# Side-chain swaps in an antibody Fv against a zebrafish ubiquitin-like domain

The target was the ubiquitin-like domain of ubiquitin domain-containing protein 2 from Danio rerio.

Target sequence: CQLRLRLSTGRDLRLAVRTSDSVQQMKRRLQTQEGVAATSQRWFFSGRPLTDKMKLEELKISRDYVVQVIVSQPPT

Starting Fv, numbered sequentially along each chain: VH: QVQLVQSGAEVKKPGASVKVSCKASGYNFIVSVMNWMRQAPGQGLEWMGWIIIVFRTPTYADKFQGRVTFTLDTSISTAYMELSRLRSDDTAVYYCARDAPYLSGSSLFDIWGQGTLVTVSS VL: DVVMTQSPLSLPVTLGQPASISCRSSQSLVSFNVDTYLHWYLQKPGQSPQLLIYEVSNRFSGVPDRFSGSGSGTDFTLKISRVEAEDVGVYYCMQGTEWPLTFGQGTKLEIK

The predicted pose of the binder on its target:
Amino acid sequence: CQLRLRLSTGRDLRLAVRTSDSVQQMKRRLQTQEGVAATSQRWFFSGRPLTDKMKLEELKISRDYVVQVIVSQPPT
Amino acid sequence: QVQLVQSGAEVKKPGASVKVSCKASGYNFIVSVMNWMRQAPGQGLEWMGWIIIVFRTPTYADKFQGRVTFTLDTSISTAYMELSRLRSDDTAVYYCARDAPYLSGSSLFDIWGQGTLVTVSS
Amino acid sequence: DVVMTQSPLSLPVTLGQPASISCRSSQSLVSFNVDTYLHWYLQKPGQSPQLLIYEVSNRFSGVPDRFSGSGSGTDFTLKISRVEAEDVGVYYCMQGTEWPLTFGQGTKLEIK
Repeated sequence: CQLRLRLSTGRDLRLAVRTSDSVQQMKRRLQTQEGVAATSQRWFFSGRPLTDKMKLEELKISRDYVVQVIVSQPPT
Repeated sequence: QVQLVQSGAEVKKPGASVKVSCKASGYNFIVSVMNWMRQAPGQGLEWMGWIIIVFRTPTYADKFQGRVTFTLDTSISTAYMELSRLRSDDTAVYYCARDAPYLSGSSLFDIWGQGTLVTVSS
Repeated sequence: DVVMTQSPLSLPVTLGQPASISCRSSQSLVSFNVDTYLHWYLQKPGQSPQLLIYEVSNRFSGVPDRFSGSGSGTDFTLKISRVEAEDVGVYYCMQGTEWPLTFGQGTKLEIK
């Protein structure tokens, strides 16, 4: 399915994901598509943080909702 | 150095509003999440809500919905919490605290402001 | 709301002796089969709270190894192997699993 994302960089995009994906797996897909390290990504839905082990199928995210992603520099 | 510096103590009458500021320094304010807590005298901590700064997306605990507003001035790296229709049981120390996302997938607070005492008395 | 219940609420301890603080949640803090979001803070007299332990058992940077956390599900424990004078203050557990985020009532540790 397609997940709608809004990045802190100002970009809106769609990401192809599987309903069985964990948030960690979806972060890796975004890394592949956009070149943003998975470790620099913080994902939010409805103002709630999405943690790496949560699965898409368990989050009840409808197709019309936008997942917000903060992209930050990794800590040194 | 990473720090959060809050505005000074306030004395208010019932029915008034108070606006507490929280100025951040030493880290990237825009890509962070700011939380607000309060602590009544001699009592424990209570989470009031948060704001995802880059998206300007506030979320309020149900208890405060309709009375609290979180706003931002990103040009000076400052978050604000305004609480309206004050009552005597709103007397508390109010804290801002940033989220520490690098440590956990849930909210937890690694840096806290020094606190702002708000006293509501007639 | 998830109610976090701490015991004891007051904990007088002899310097150098162990201390143990219990935190119980009204429902399981494991969500979606993910990590358990139970955190511990210390508020020293006159100070803001500071993070001690995150996700049950991980010590935050700079926290001495005499502090340890354990537990699962609904029952959690913070232990101090040898209490020092600097450990005085109020200890709070906090759950990060469910909205709203909630804290325990606090445990005041003091030297007797």

All structures and binding outcomes were computational estimates, and none was measured.

Trial 1. Light-chain Trp99Gln, in CDR-L3, scored below the starting design, which remained the incumbent. The tryptophan had rested against the target loop at Gly47 and Arg48, and the variant could not be placed reliably on the target. Glutamine probably lacked the broad, flat surface needed to cover this loop.

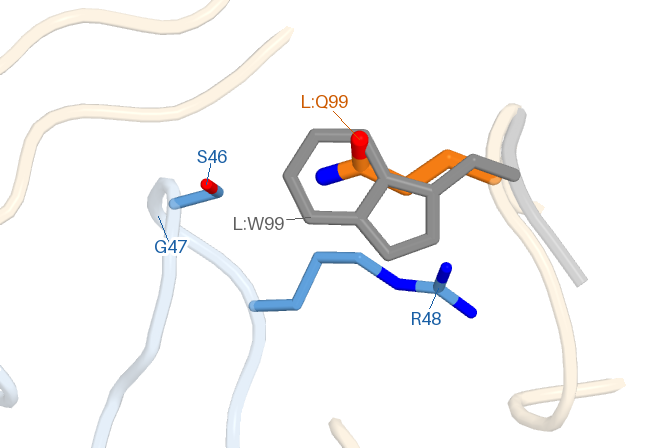
Light-chain Trp99Gln, overlaid on the earlier pose, with the old side chain in gray, the new one in orange and target Ser46, Gly47 and Arg48 in blue. Dashes in these pictures mark polar contacts in a single prediction; the text goes by what most predictions agree on, which may be fewer bonds.

Trial 2. Heavy-chain Phe55Ile + heavy-chain Thr57Leu + light-chain Tyr37Asn gave a far poorer predicted binder, with no dependable pose. In CDR-H2, Phe55 had covered target Arg6, Leu7, Ser8, Gln68 and Val69, while Thr57 hydrogen-bonded to target Gln68. In CDR-L1, Tyr37 had packed against and hydrogen-bonded to target Thr51. Aromatic surface and hydroxyl groups were removed together, so no single swap could be blamed.

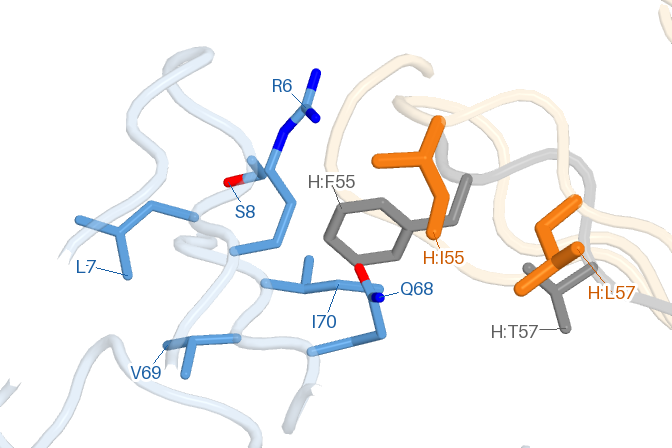
Heavy-chain Phe55Ile + Thr57Leu near target Arg6 to Ser8 and Gln68 to Ile70.

Trial 3. Heavy-chain Thr57Tyr scored about level with the incumbent and was not retained. The hydrogen bond to target Gln68 gave way to packing against the target loop at Ser46 and Gly47. The new ring contact may have roughly compensated for the lost polar one.

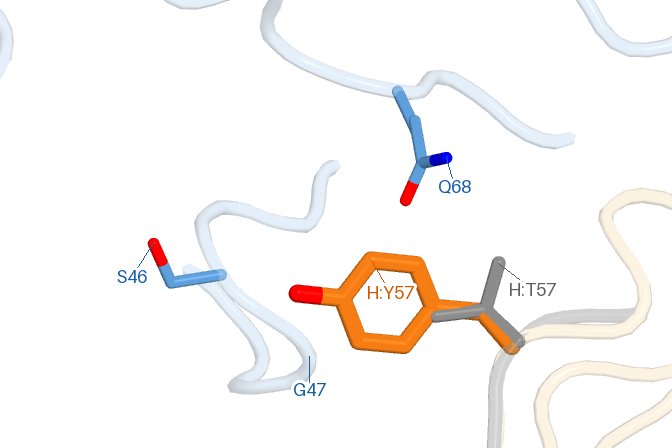
Heavy-chain Thr57Tyr with target Ser46, Gly47 and Gln68.

Trial 4. Heavy-chain Gly105Leu, in CDR-H3, left the score essentially unchanged, and the incumbent stood. Glycine had only grazed target Pro49 and Thr51, whereas leucine lay against Thr51 and Asp52. Hydrophobic bulk alone apparently offered little beside these polar loop residues.

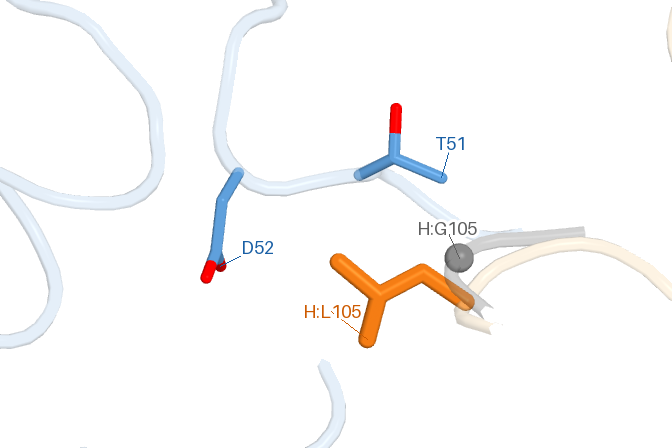
Heavy-chain Gly105Leu beside target Thr51 and Asp52.

Trial 5. Heavy-chain Asp99Arg was far inferior by the score. This CDR-H3 aspartate had formed a salt bridge with Arg42 on a target strand, and no trustworthy complex was obtained after the swap. A longer, positive side chain facing the target arginine would be expected to turn attraction into repulsion.

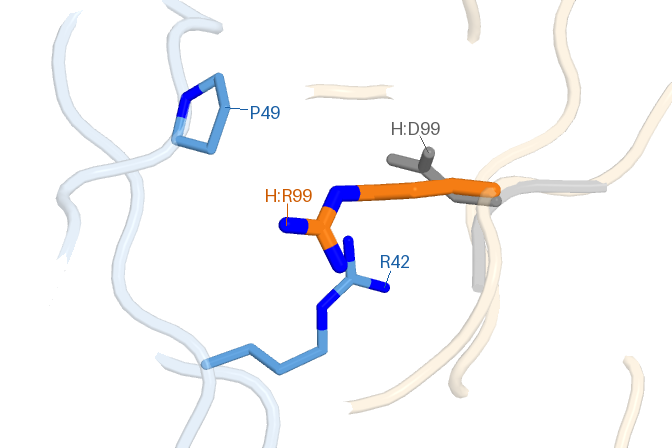
Heavy-chain Asp99Arg, overlaid on the earlier pose, with target Arg42 and Pro49.

Trial 6. With heavy-chain Val33His, in CDR-H1, the design scored far below the incumbent. Valine had made a hydrophobic contact with the target strand residue Phe44. The variant's placement was uncertain, but the larger, more polar imidazole plausibly fitted this site badly.

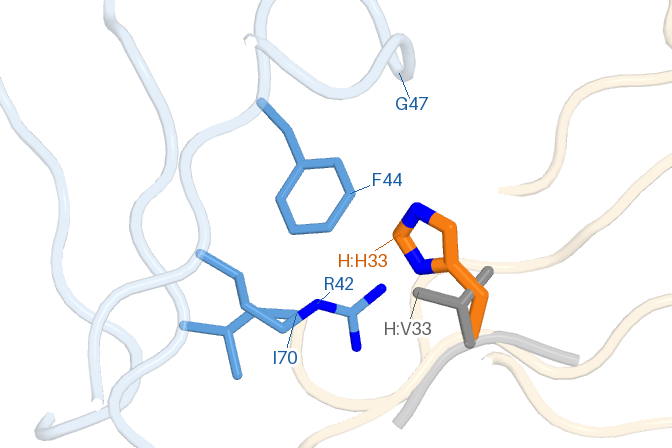
Heavy-chain Val33His among target Arg42, Phe44, Gly47 and Ile70.

Trial 7. Heavy-chain Tyr102Phe, in CDR-H3, was a comparable predicted binder and was not carried forward. Tyrosine had hydrogen-bonded to target Ser72 and touched Pro75, while phenylalanine settled against target Thr39, Ser40 and Ser72. The hydroxyl seemed dispensable, perhaps because the ring found alternative packing.

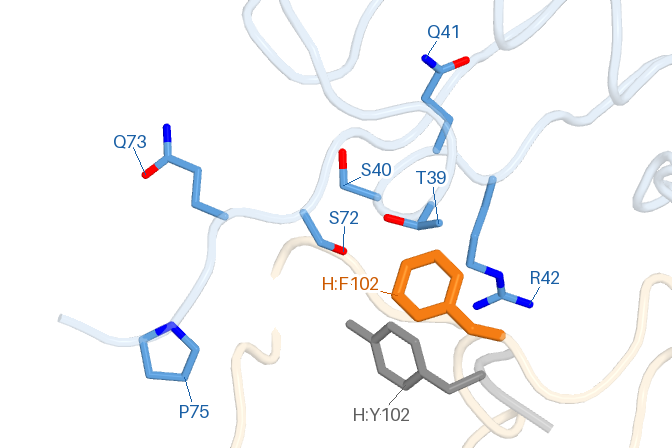
Heavy-chain Tyr102Phe with target residues including Thr39, Ser40, Ser72 and Pro75.

Trial 8. Heavy-chain Trp50Asn + heavy-chain Ile52Ser + light-chain Asp35Glu scored far below the incumbent and yielded no reliable pose. In CDR-H2, Trp50 had hydrogen-bonded to the target Gly47 backbone and covered Gly47 to Pro49, while Ile52 met target Phe44 and Gly47. In CDR-L1, Asp35 had formed a salt bridge with target Lys53. The light-chain swap preserved charge, making lost heavy-chain packing a plausible cause, although the trial did not separate the effects.

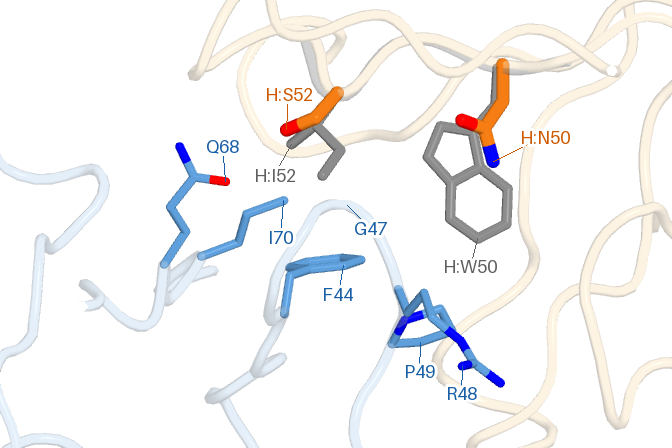
Heavy-chain Trp50Asn + Ile52Ser, overlaid on the earlier pose, near target Phe44 and Gly47 to Pro49.

Trial 9. Light-chain Phe32Ser, in CDR-L1, was about equal by the score and was not adopted. Ring packing against target Met54 and the helix residue Glu58 was replaced by a hydrogen bond to Glu58, and light-chain Val34 lost contact with target Lys53. This position appeared to accept either a large hydrophobic side chain or a small polar one.

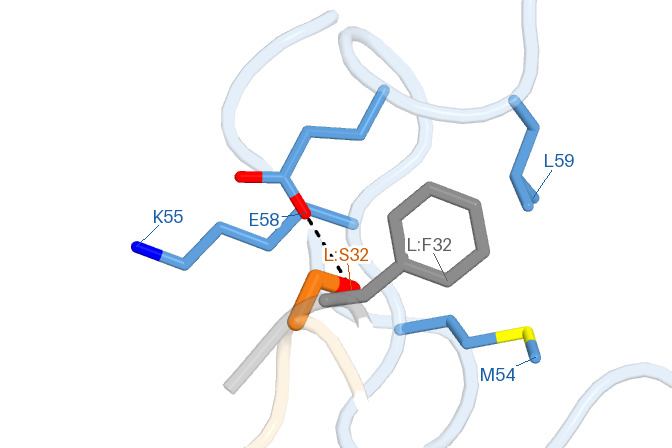
Light-chain Phe32Ser with target Met54, Lys55, Glu58 and Leu59.

Trial 10. Heavy-chain Val33Gly produced a much poorer predicted binder. The swap deleted the side chain that had met target Phe44, and the complex could no longer be modelled with confidence. Glycine may have left a cavity or loosened the backbone. Together with trial 6, this suggested a need for a compact hydrophobic residue here.

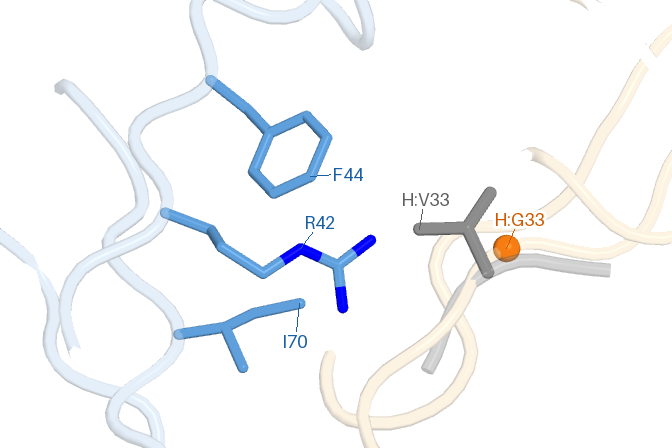
Heavy-chain Val33Gly near target Arg42, Phe44 and Ile70.

Trial 11. Heavy-chain Phe55Tyr was greatly inferior by the score. Phenylalanine had lain across target Arg6 to Ser8, Gln68 and Val69, and no convincing pose emerged for tyrosine. Because the residues differ only by a hydroxyl, the site may have lacked room or a hydrogen-bonding partner at the ring's tip.

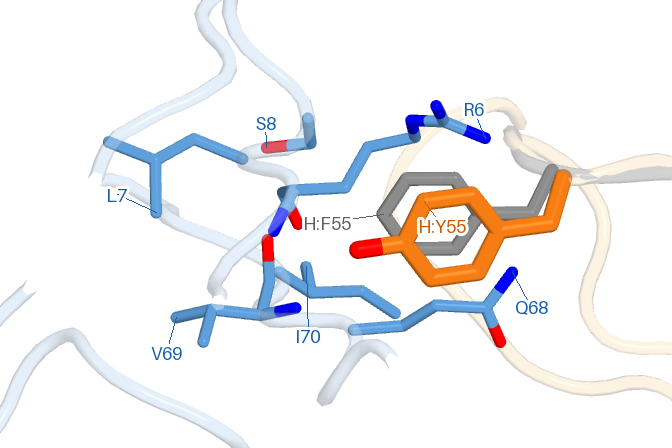
Heavy-chain Phe55Tyr, overlaid on the earlier pose, with target Arg6 to Ser8 and Gln68 to Ile70.

Trial 12. Heavy-chain Gly105Gln scored far above the incumbent and replaced it. Where glycine had scarcely reached the target, glutamine packed against Thr51 and Asp52 and hydrogen-bonded to both the backbone and side chain of Asp52. Elsewhere, heavy-chain Ile52 gained contact with target Ile70, while light-chain Val34 and Trp99 lost contact with target Lys53 and Gly47, respectively. Leucine had reached the same loop residues without benefit, so hydrogen bonding was the likelier source of the gain.

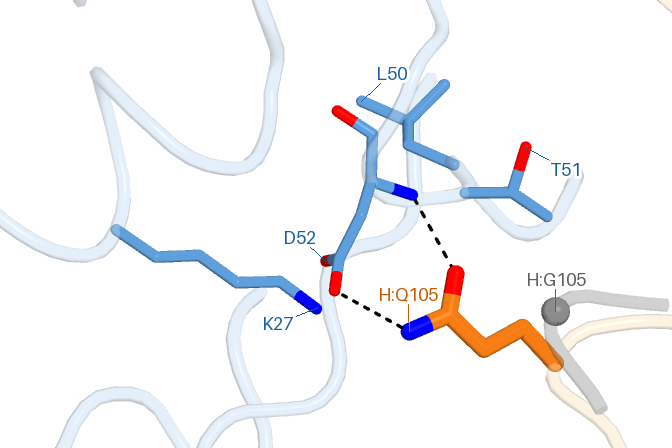
Heavy-chain Gly105Gln with target Lys27, Leu50, Thr51 and Asp52.

Trial 13. Heavy-chain Gln105Lys was a far poorer predicted binder than the new incumbent, so glutamine stayed. Lysine formed a salt bridge with target Asp52 but gave up glutamine's hydrogen bonds and its contact with Thr51. Heavy-chain Thr57 also lost its bond to target Gln68, and heavy-chain Pro101 its packing against target Arg42, although heavy-chain Asp99 gained packing there. Complementary charge apparently could not offset these losses.

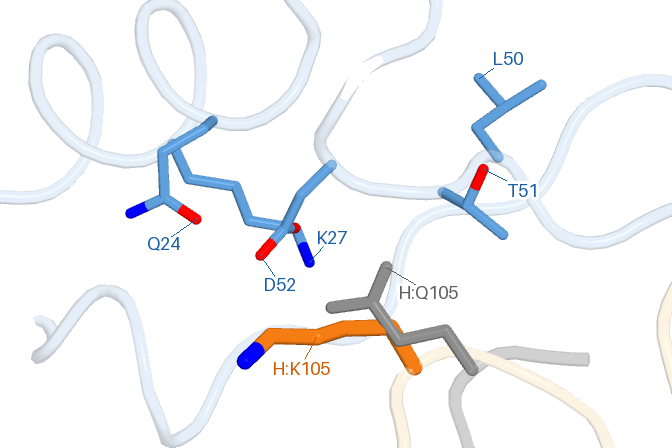
Heavy-chain Gln105Lys with target Gln24, Lys27 and Leu50 to Asp52.

Trial 14. Heavy-chain Trp50His was superior by the score and joined Gly105Gln in the incumbent. Histidine kept the hydrogen bond to the target Gly47 backbone while shedding tryptophan's packing against Phe44 and Gly47 to Pro49. Light-chain Trp99 regained contact with target Gly47. The smaller ring may have supplied the useful bond while letting neighbouring residues sit more favorably.

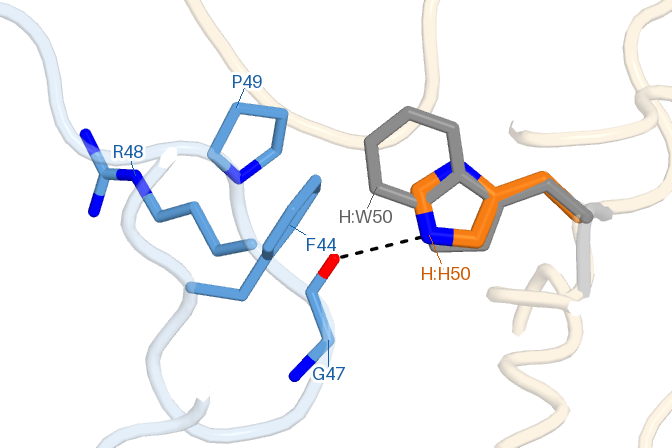
Heavy-chain Trp50His beside target Phe44, Gly47, Arg48 and Pro49.

Trial 15. Heavy-chain Val31Leu + heavy-chain Thr57Tyr + light-chain Asn33Arg gave a better predicted binder, and all three swaps were carried forward. In CDR-H1, Leu31 touched target Ile70 and Ser72, where the incumbent's valine reached only Ile70. Heavy-chain Tyr57 traded the hydrogen bond to target Gln68 for packing against Ser46, Gly47 and Gln68. Light-chain position 33 made no persistent target contact before or after, so contacts did not explain any effect it had. Thr57Tyr alone had been neutral in an earlier background, and the gain could not be assigned to one swap.

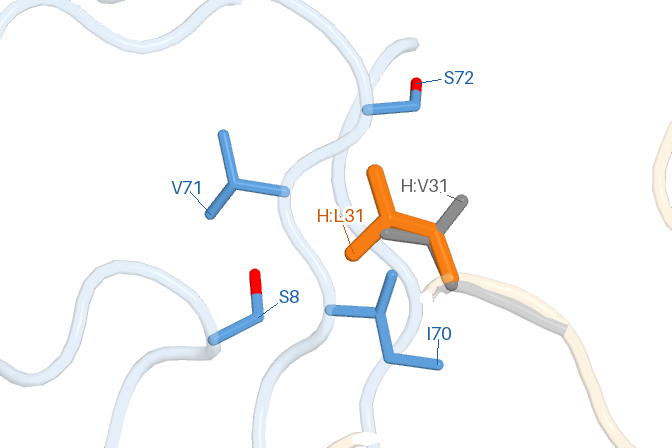
Heavy-chain Val31Leu with target Ser8, Ile70, Val71 and Ser72.

Trial 16. Heavy-chain Gln105Glu scored roughly on a par with the incumbent, which was kept. Glutamate preserved the packing against target Thr51 and Asp52 and the bond to the Asp52 backbone, but lost the side-chain bond and brought a negative charge near that aspartate. Across the residues tried here, the backbone hydrogen bond therefore seemed to matter more than charge pairing.

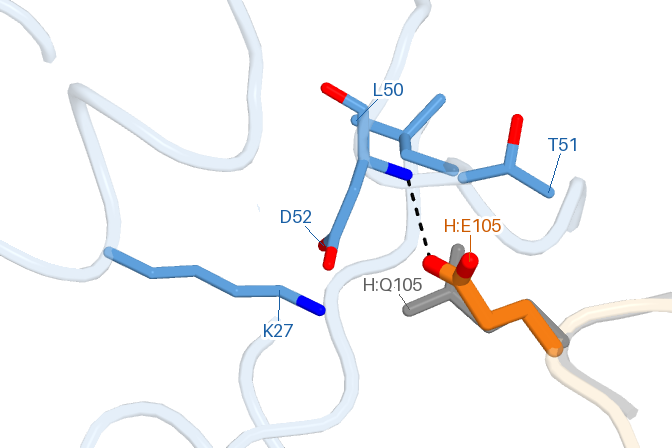
Heavy-chain Gln105Glu with target Lys27, Leu50, Thr51 and Asp52.

The best design overall came from trial 15 and carried heavy-chain Val31Leu + Trp50His + Thr57Tyr + Gly105Gln together with light-chain Asn33Arg. It scored far above the starting design, and its interface was predicted with confidence.

Final Fv: VH: QVQLVQSGAEVKKPGASVKVSCKASGYNFILSVMNWMRQAPGQGLEWMGHIIIVFRYPTYADKFQGRVTFTLDTSISTAYMELSRLRSDDTAVYYCARDAPYLSQSSLFDIWGQGTLVTVSS VL: DVVMTQSPLSLPVTLGQPASISCRSSQSLVSFRVDTYLHWYLQKPGQSPQLLIYEVSNRFSGVPDRFSGSGSGTDFTLKISRVEAEDVGVYYCMQGTEWPLTFGQGTKLEIK

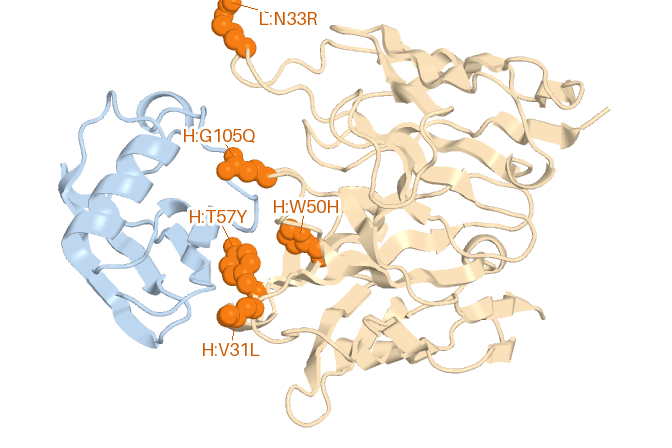
The final complex, with the target in pale blue, the binder in pale orange and side chains that differ from the start as orange spheres.

The predictions favored a binder that covered the target's strands with well-fitted hydrophobic side chains. On the heavy chain, these were a compact Val33 against target Phe44 and a Phe55 ring across target Arg6 to Ser8, Gln68 and Val69. Heavy-chain Leu31 and Ile52 added packing against target Ile70, though neither was tested alone. An acidic heavy-chain Asp99 paired with target Arg42.

Along the target loop from Gly47 to Asp52, the predictions favored hydrogen bonds to the backbone, made by histidine at heavy-chain position 50 and glutamine or glutamate at heavy-chain position 105, with aromatic cover from light-chain Trp99. Heavy-chain positions 57 and 102 and light-chain position 32 tolerated the single swaps tried. The choices to avoid, by the same predictions, were glutamine at light-chain position 99 and, on the heavy chain, glycine or histidine at 33, tyrosine at 55, arginine at 99 and lysine at 105.